# A nanobody against holo-[acyl-carrier-protein] synthase

The target, holo-[acyl-carrier-protein] synthase from Gloeobacterales: MAGQTFLHRIGTDLVHIPRIEGMLERYGKQFLNRVYTEGEQHYCLASKPHRANRLAGRWAAKEAVTKALGTGWRGVGYRDIEVVRLASGEPTICLNGRAVLLVERFGRLDWQVSFSHDREYAVATVSVIGFF

The starting nanobody: EVQLVESGGGLVQPGGSLTLSCAASGFTVSRYPMAWYRQAPGKKRELVAGIFADGSTKYMDSVKGRFTISRDNAKNSVYLQMNSLRAEDTAVYYCATGFTGTRALREEYFKLWGQGTLVTVSS

Folding the sequences together gives this model.
């Protein structure tokens, strides 16, 4: 990105909700701890009828972030890419751990994330503007 | 153009209180980690308090229970309420933001800084 003042990228991912529900049924807390932060688990599990679609949406968002950055995972764990909720209830992206290395060259990142689900699928779309 | 402007510093007696304000322009404070740092003469700049996008906070041990960081999203501002002030709290206080959206409050991740506001705690 030499010579650019900013980077504007988009990523999207679609997740089959029953796959997430099956992982939760088979592995329980081990699955949750491997993929989701405590904050993500608190939010997603707070509603029994919505827990599977919320978990699926968060999974999709983590995948969408790696697509938007174009870096692949490179040793980054799923927990290192966190969906957090602002006070307004709006979701955004917070990077931690090894994921910080993917973005340390930027002076600023502006994230947007949006979720939807219908029947068996959850989708997340992520937009990022990065300023060098 | 992004900018942070601190205000509210001044001279105060030990045991007194001050509220520091940090007005942001050009970006939305609620989307990024925001922090107050301070630097006393001859000392390294140190983290005082931070507030993250999700509203969670962190404080250095010596100010816990005395200082409160807060955010007013409608005014796009961050505040530091300082109570039970001590001589050792004398410093220039800086508002800063971590534009990369991380939970790290390490100084190297804070790319935008205000000019600072002086707090003097003296009899």
């Amino acid at each position: 990105m030499a010579g650019q003042t900013f980077l504007h990228r988009i990523g999207t991912d679609l997740v089959h909700i029953p796959r997430i529900e099956g992982m939760l049924e088979r592995y329980g807390k081990q699955f949750l701890n491997r993929v989701y932060t405590e904050g993500e688990q608190h939010y997603c599990l707070a509603s029994k009828p919505h827990r599977a679609n919320r978990l699926a949406g968060r999974w999709a968002a983590k995948e969408a972030v790696t697509k938007a950055l174009g870096t692949g995972w490179r040793g980054v764990g799923y927990r290192d890419i966190e969906v957090v909720r602002l006070a307004s209830g709006e979701p955004t992206i917070c990077l931690n751990g090894r994921a910080v290395l993917l973005v340390e060259r930027f002076g600023r990142l502006d994230w947007q994330v949006s979720f939807s689900h219908d029947r068996e699928y959850a989708v997340a779309t992520v937009s990022v503007i990065g300023f060098f | 153009e992004v900018q942070l402007v601190e205000s509210g510093g001044g001279l105060v007696q030990p045991g007194g209180s001050l509220t520091l304000s940090c007005a942001a322009s050009g970006f939305t404070v609620s989307r990024y980690p925001m922090a107050w740092y301070r630097q006393a003469p001859g000392k390294k700049r140190e983290l005082v308090a931070g507030i993250f996008a999700d509203g969670s906070t962190k404080y250095m041990d010596s100010v816990k229970g005395r200082f409160t960081i807060s955010r007013d999203n409608a005014k796009n501002s961050v505040y530091l309420q300082m109570n039970s002030l001590r001589a050792e709290d004398t410093a220039v206080y800086y508002c800063a933001t971590g534009f990369t959206g991380t939970r790290a409050l390490r100084e190297e991740y804070f790319k935008l800084w205000g000019q600072g506001t002086l707090v003097t705690v003296s009899s």

The site lay between target residues Glu82 and Gln112, taking in strands, loops and a helix bearing Val100 and Val103. Both chains are numbered sequentially, with no antibody numbering scheme. All structures and outcomes here were computed, and none was confirmed by experiment.

## CDR3 and CDR1 along the helix and adjoining strand

The modeled complex suggested that T102A greatly loosened binding relative to the starting design. Thr102, in the binder's CDR3, had rested against target Val100, whereas the alanine mutant could not be placed reliably. Alanine lacks both the hydroxyl and the branching methyl of threonine, and either might have mattered.

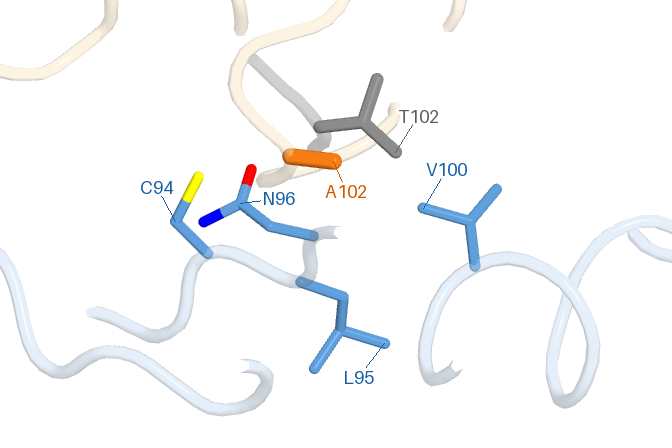
T102A overlaid on the earlier pose, with the old side chain gray, the new one orange, and target Cys94, Leu95, Asn96 and Val100 blue. Throughout, dashed lines are the polar contacts of just the one model drawn; the description keeps to bonds found in a majority of the models.

Once F99E was introduced, the predicted interaction weakened sharply. Binder Phe99 had lain against target Arg108 while its backbone hydrogen-bonded to that of Leu109. Glutamate could in principle pair with the arginine, but no dependable pose emerged, suggesting that charge was no replacement for the ring's packing.

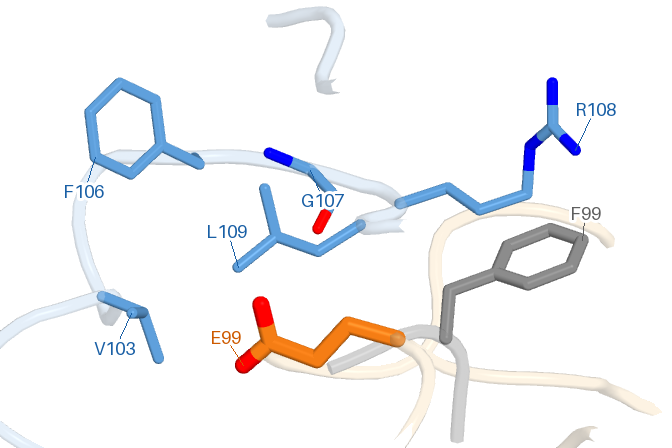
F99E beside target Val103, Gly107, Arg108 and Leu109.

According to the prediction, the Y32R mutant bound far worse than the incumbent, still the starting design. Tyr32 in CDR1 had hydrogen-bonded to target Asp110 and the Leu109 backbone. Arginine left the docking uncertain, perhaps because a flexible cation near target Arg108 was a poor stand-in for a rigid phenol.

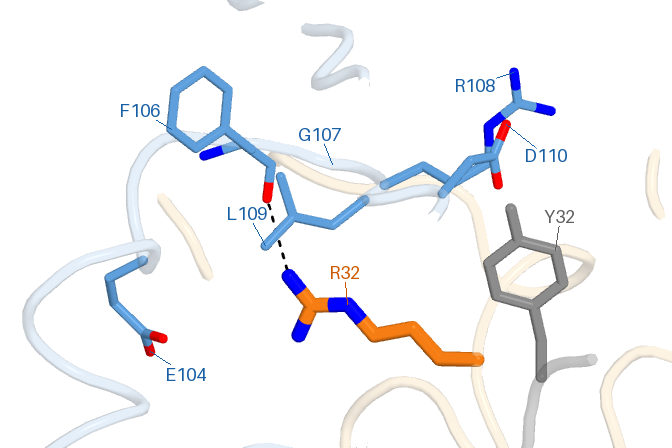
Y32R beside target Arg108, Leu109 and Asp110.

With T102F, the complex was predicted to form less readily, though the penalty was smaller than for alanine. The binder threonine's contact with target Val100 gave way to an unsettled pose, so extra hydrophobic bulk apparently did not suit this spot.

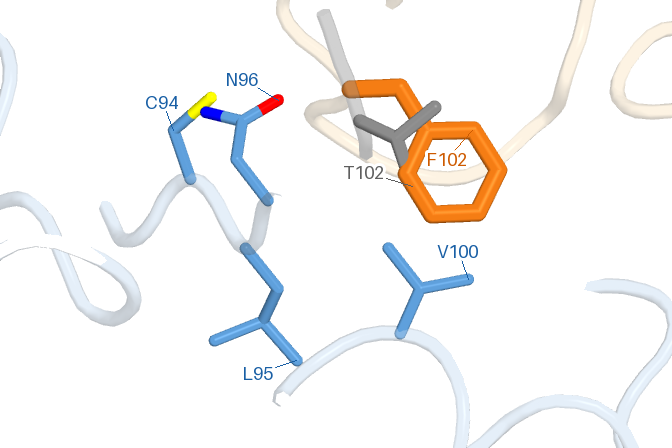
T102F near target Leu95, Asn96 and Val100.

## CDR1 away from the contact surface

For V29S, the short version was better predicted binding, and this mutant became the incumbent. Neither valine nor serine at binder position 29 touched the target consistently, but binder Thr100 gained packing against target Val103 and Leu109. The smaller, polar residue may have acted indirectly, letting the loops settle differently.

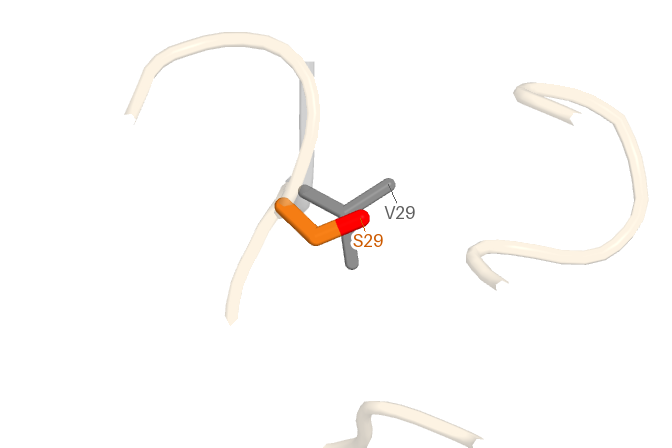
V29S, with no target residue close enough to draw.

## CDR3 and CDR2 at the Glu82 to Leu86 strand

Modeling suggested that R103Q made binding much looser than the incumbent's. Binder Arg103 had formed a salt bridge with target Glu82, packed against Asn96 and hydrogen-bonded to it through its own backbone. Neutral glutamine cannot supply that ion pair, which may be why the mutant found no convincing placement.

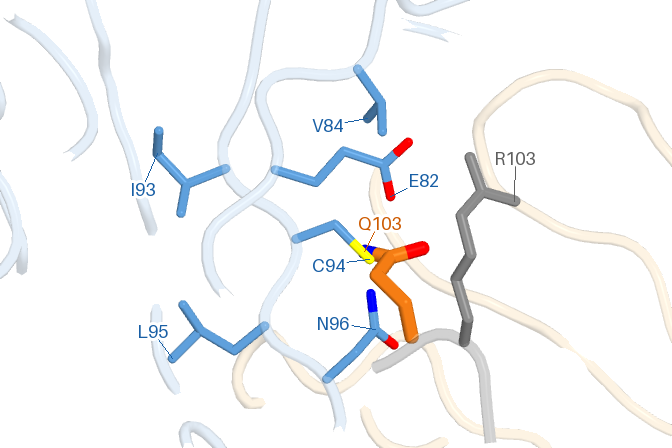
R103Q overlaid on the earlier pose, near target Glu82, Cys94 and Asn96.

Once A53V was introduced in CDR2, the computed interaction strengthened, and the substitution joined V29S in the incumbent. Alanine had only grazed target Arg85, Leu86 and Ala87. Valine packed against Val84 and Leu86, plausibly because its branched side chain could reach this hydrophobic patch.

Binder Asp54 also gained contact with target Val84, and binder Thr102 a hydrogen bond to Asn96. In exchange, binder Thr100 lost its recent packing, and Gly101 its backbone bond to target Leu95.

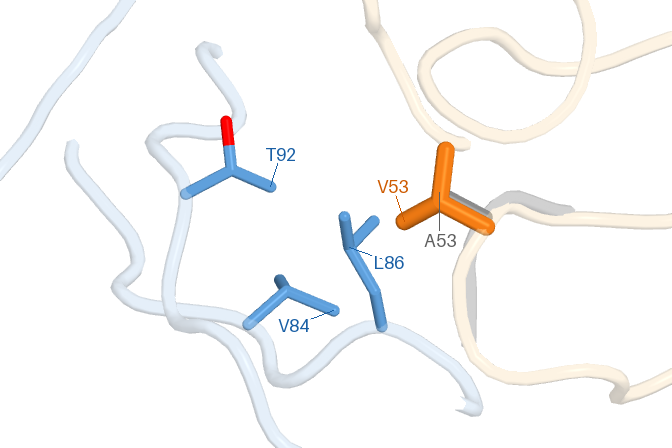
A53V beside target Val84, Leu86 and Thr92.

## The surfaces around Arg108 and Asn96

With Y32D, the complex was expected to form far less readily. In the incumbent, Tyr32 leaned on target Arg108 and hydrogen-bonded to the Leu109 backbone. Aspartate made a salt bridge to Arg108 instead, while binder Phe99 gained contact with target Glu104 but lost its backbone bond to Leu109. The new ion pair apparently could not repay those losses.

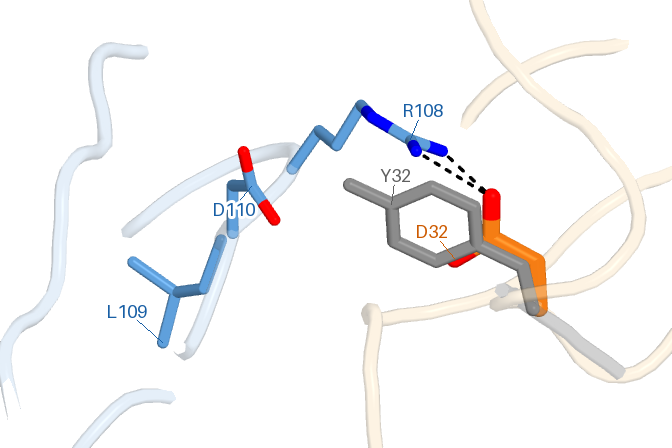
Y32D with target Arg108, Leu109 and Asp110.

The verdict on T102W was much worse predicted binding. Binder Thr102 by now hydrogen-bonded to target Asn96 and the Leu95 backbone, and tryptophan yielded no trustworthy pose. Taken with alanine and phenylalanine, this pointed to a need for a compact side chain bearing a hydroxyl.

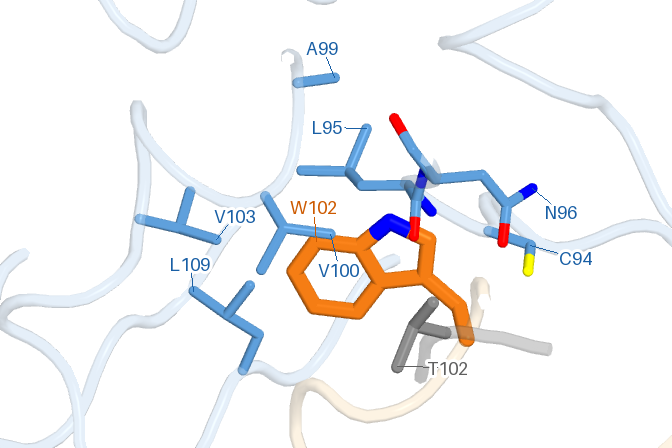
T102W overlaid on the earlier pose, among target Leu95, Asn96, Val100 and Val103.

The modeled complex suggested that Y32R, now on the incumbent carrying V29S and A53V, again loosened binding severely. The tyrosine's contacts with target Arg108 and Leu109 gave way to an ill-defined arrangement, so the intolerance held in both backgrounds.

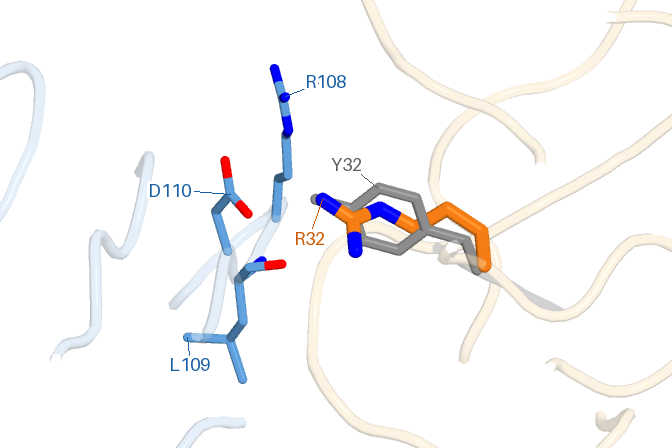
Y32R overlaid on the earlier pose, near target Arg108, Leu109 and Asp110.

## CDR3 around the helix and its flanking loops

Once K111V was introduced, the predicted interaction weakened greatly. Binder Lys111 had merely brushed target Glu104, Phe106 and Gly107, and valine packed against Gly107. These contacts did not explain so large a loss, although the charge near Glu104 may have counted.

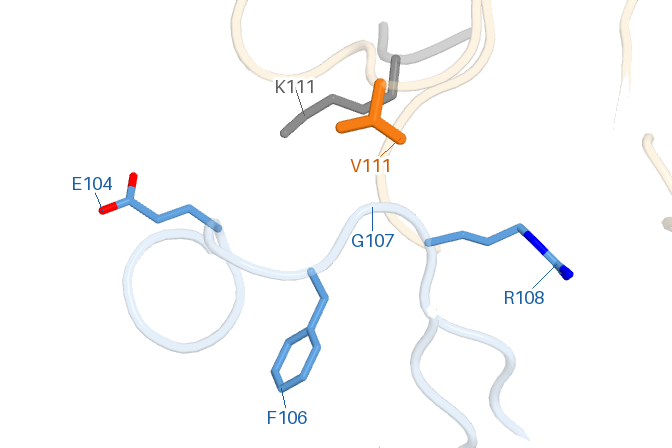
K111V beside target Glu104, Phe106 and Gly107.

According to the prediction, the A104D mutant bound better than the incumbent, which it replaced. Like alanine, the binder's aspartate only skimmed target Asn96. The gains lay elsewhere: binder Arg31 hydrogen-bonded to target Gln112, while binder Tyr32 and Phe99 packed against target Leu109 and Val100, respectively. A shift in the seating of the loops was a possible cause.

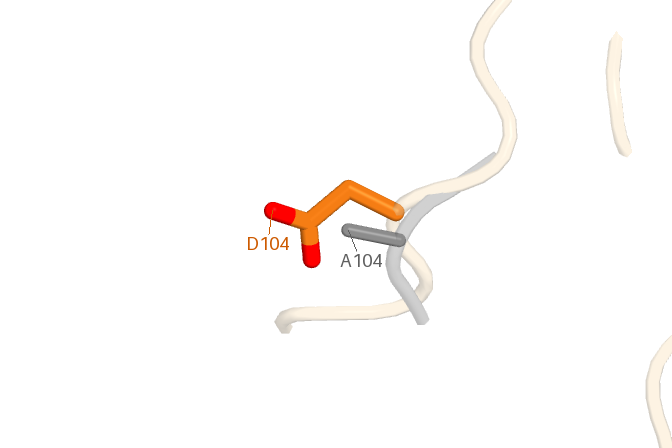
A104D, with no target residue near enough to show.

With F99Y, the modeled complex formed much less readily. Binder Phe99 had nestled among target Val100, Val103, Glu104, Gly107 and Arg108. Tyrosine kept the backbone bond to Leu109 but packed only against Gly107, and binder Arg31 lost its bond to target Gln112. As with glutamate, a polar group seemed unwelcome here, even on an aromatic ring.

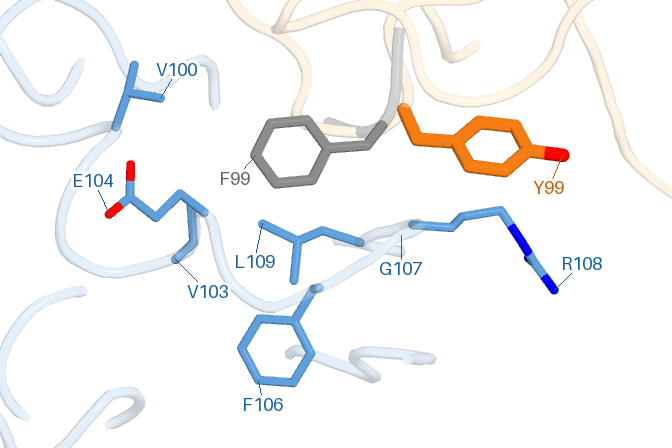
F99Y among target Val100, Val103, Glu104, Gly107 and Arg108.

R103P, in short, was predicted to bind far worse. Binder Arg103 had held target Glu82 through packing and a salt bridge, with its backbone bonded to Asn96, whereas proline gave no credible docking. Like glutamine it removed the charge, and it may also have distorted the loop.

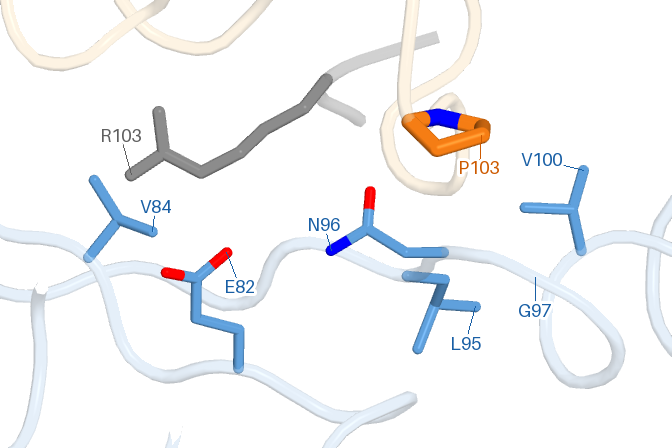
R103P overlaid on the earlier pose, near target Glu82, Val84 and Asn96.

## CDR1 at the Arg108 to Asp110 strand

The model suggested that Y32N loosened binding greatly against the incumbent. Binder Tyr32 had packed against target Arg108 and Leu109, hydrogen-bonding to the former and to the latter's backbone. Asparagine, probably too short, made no lasting contact. Binder Arg31, Phe99 and Thr100 also lost their respective contacts with target Gln112, Val103 and Leu109.

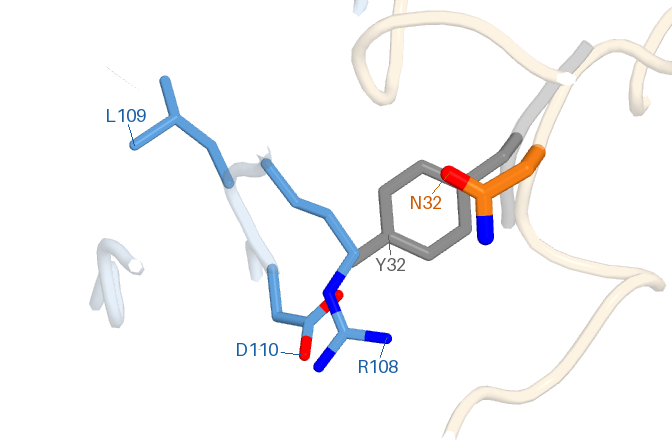
Y32N beside target Arg108, Leu109 and Asp110.

## The interface as a whole

The best design carried V29S, A53V and A104D. Its interface was modeled with confidence, and its predicted binding was far better than that of the starting nanobody.

Its sequence: EVQLVESGGGLVQPGGSLTLSCAASGFTSSRYPMAWYRQAPGKKRELVAGIFVDGSTKYMDSVKGRFTISRDNAKNSVYLQMNSLRAEDTAVYYCATGFTGTRDLREEYFKLWGQGTLVTVSS

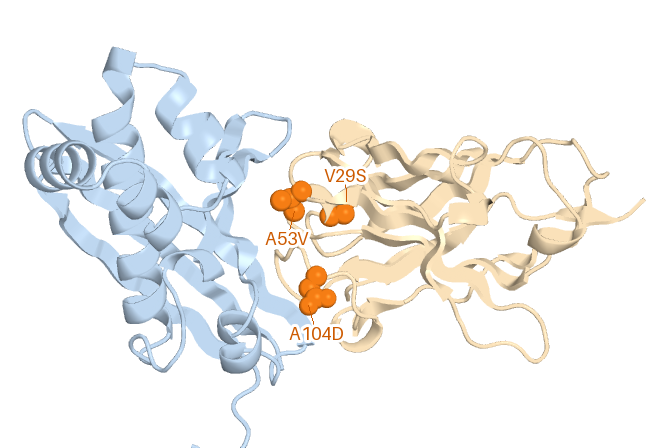
The whole final complex, with the target pale blue, the binder pale orange and the substituted side chains as orange spheres.

The predictions favored a binder with two distinct aromatics: Phe99 for nonpolar packing by the target helix, and Tyr32 for both packing and hydrogen bonding at target Arg108 and Leu109. They also favored compact, polar Thr102 by target Leu95 and Asn96, positive Arg103 opposite Glu82, and Lys111, which in the final model reached the backbone of target Glu104 and Phe106. Binder Arg31 paired with target Glu90, and binder Gly101 again bonded to the Leu95 backbone, though neither position was varied.

Around that core, the models preferred a small hydrophobic valine at binder position 53, against target Val84 and Leu86, along with Ser29 and Asp104, whose benefits appeared indirect. They argued against replacing the binder's Tyr32 ring with a charged or short side chain, adding polarity at 99, shrinking or enlarging Thr102, and giving up the long, positive side chains at 103 and 111.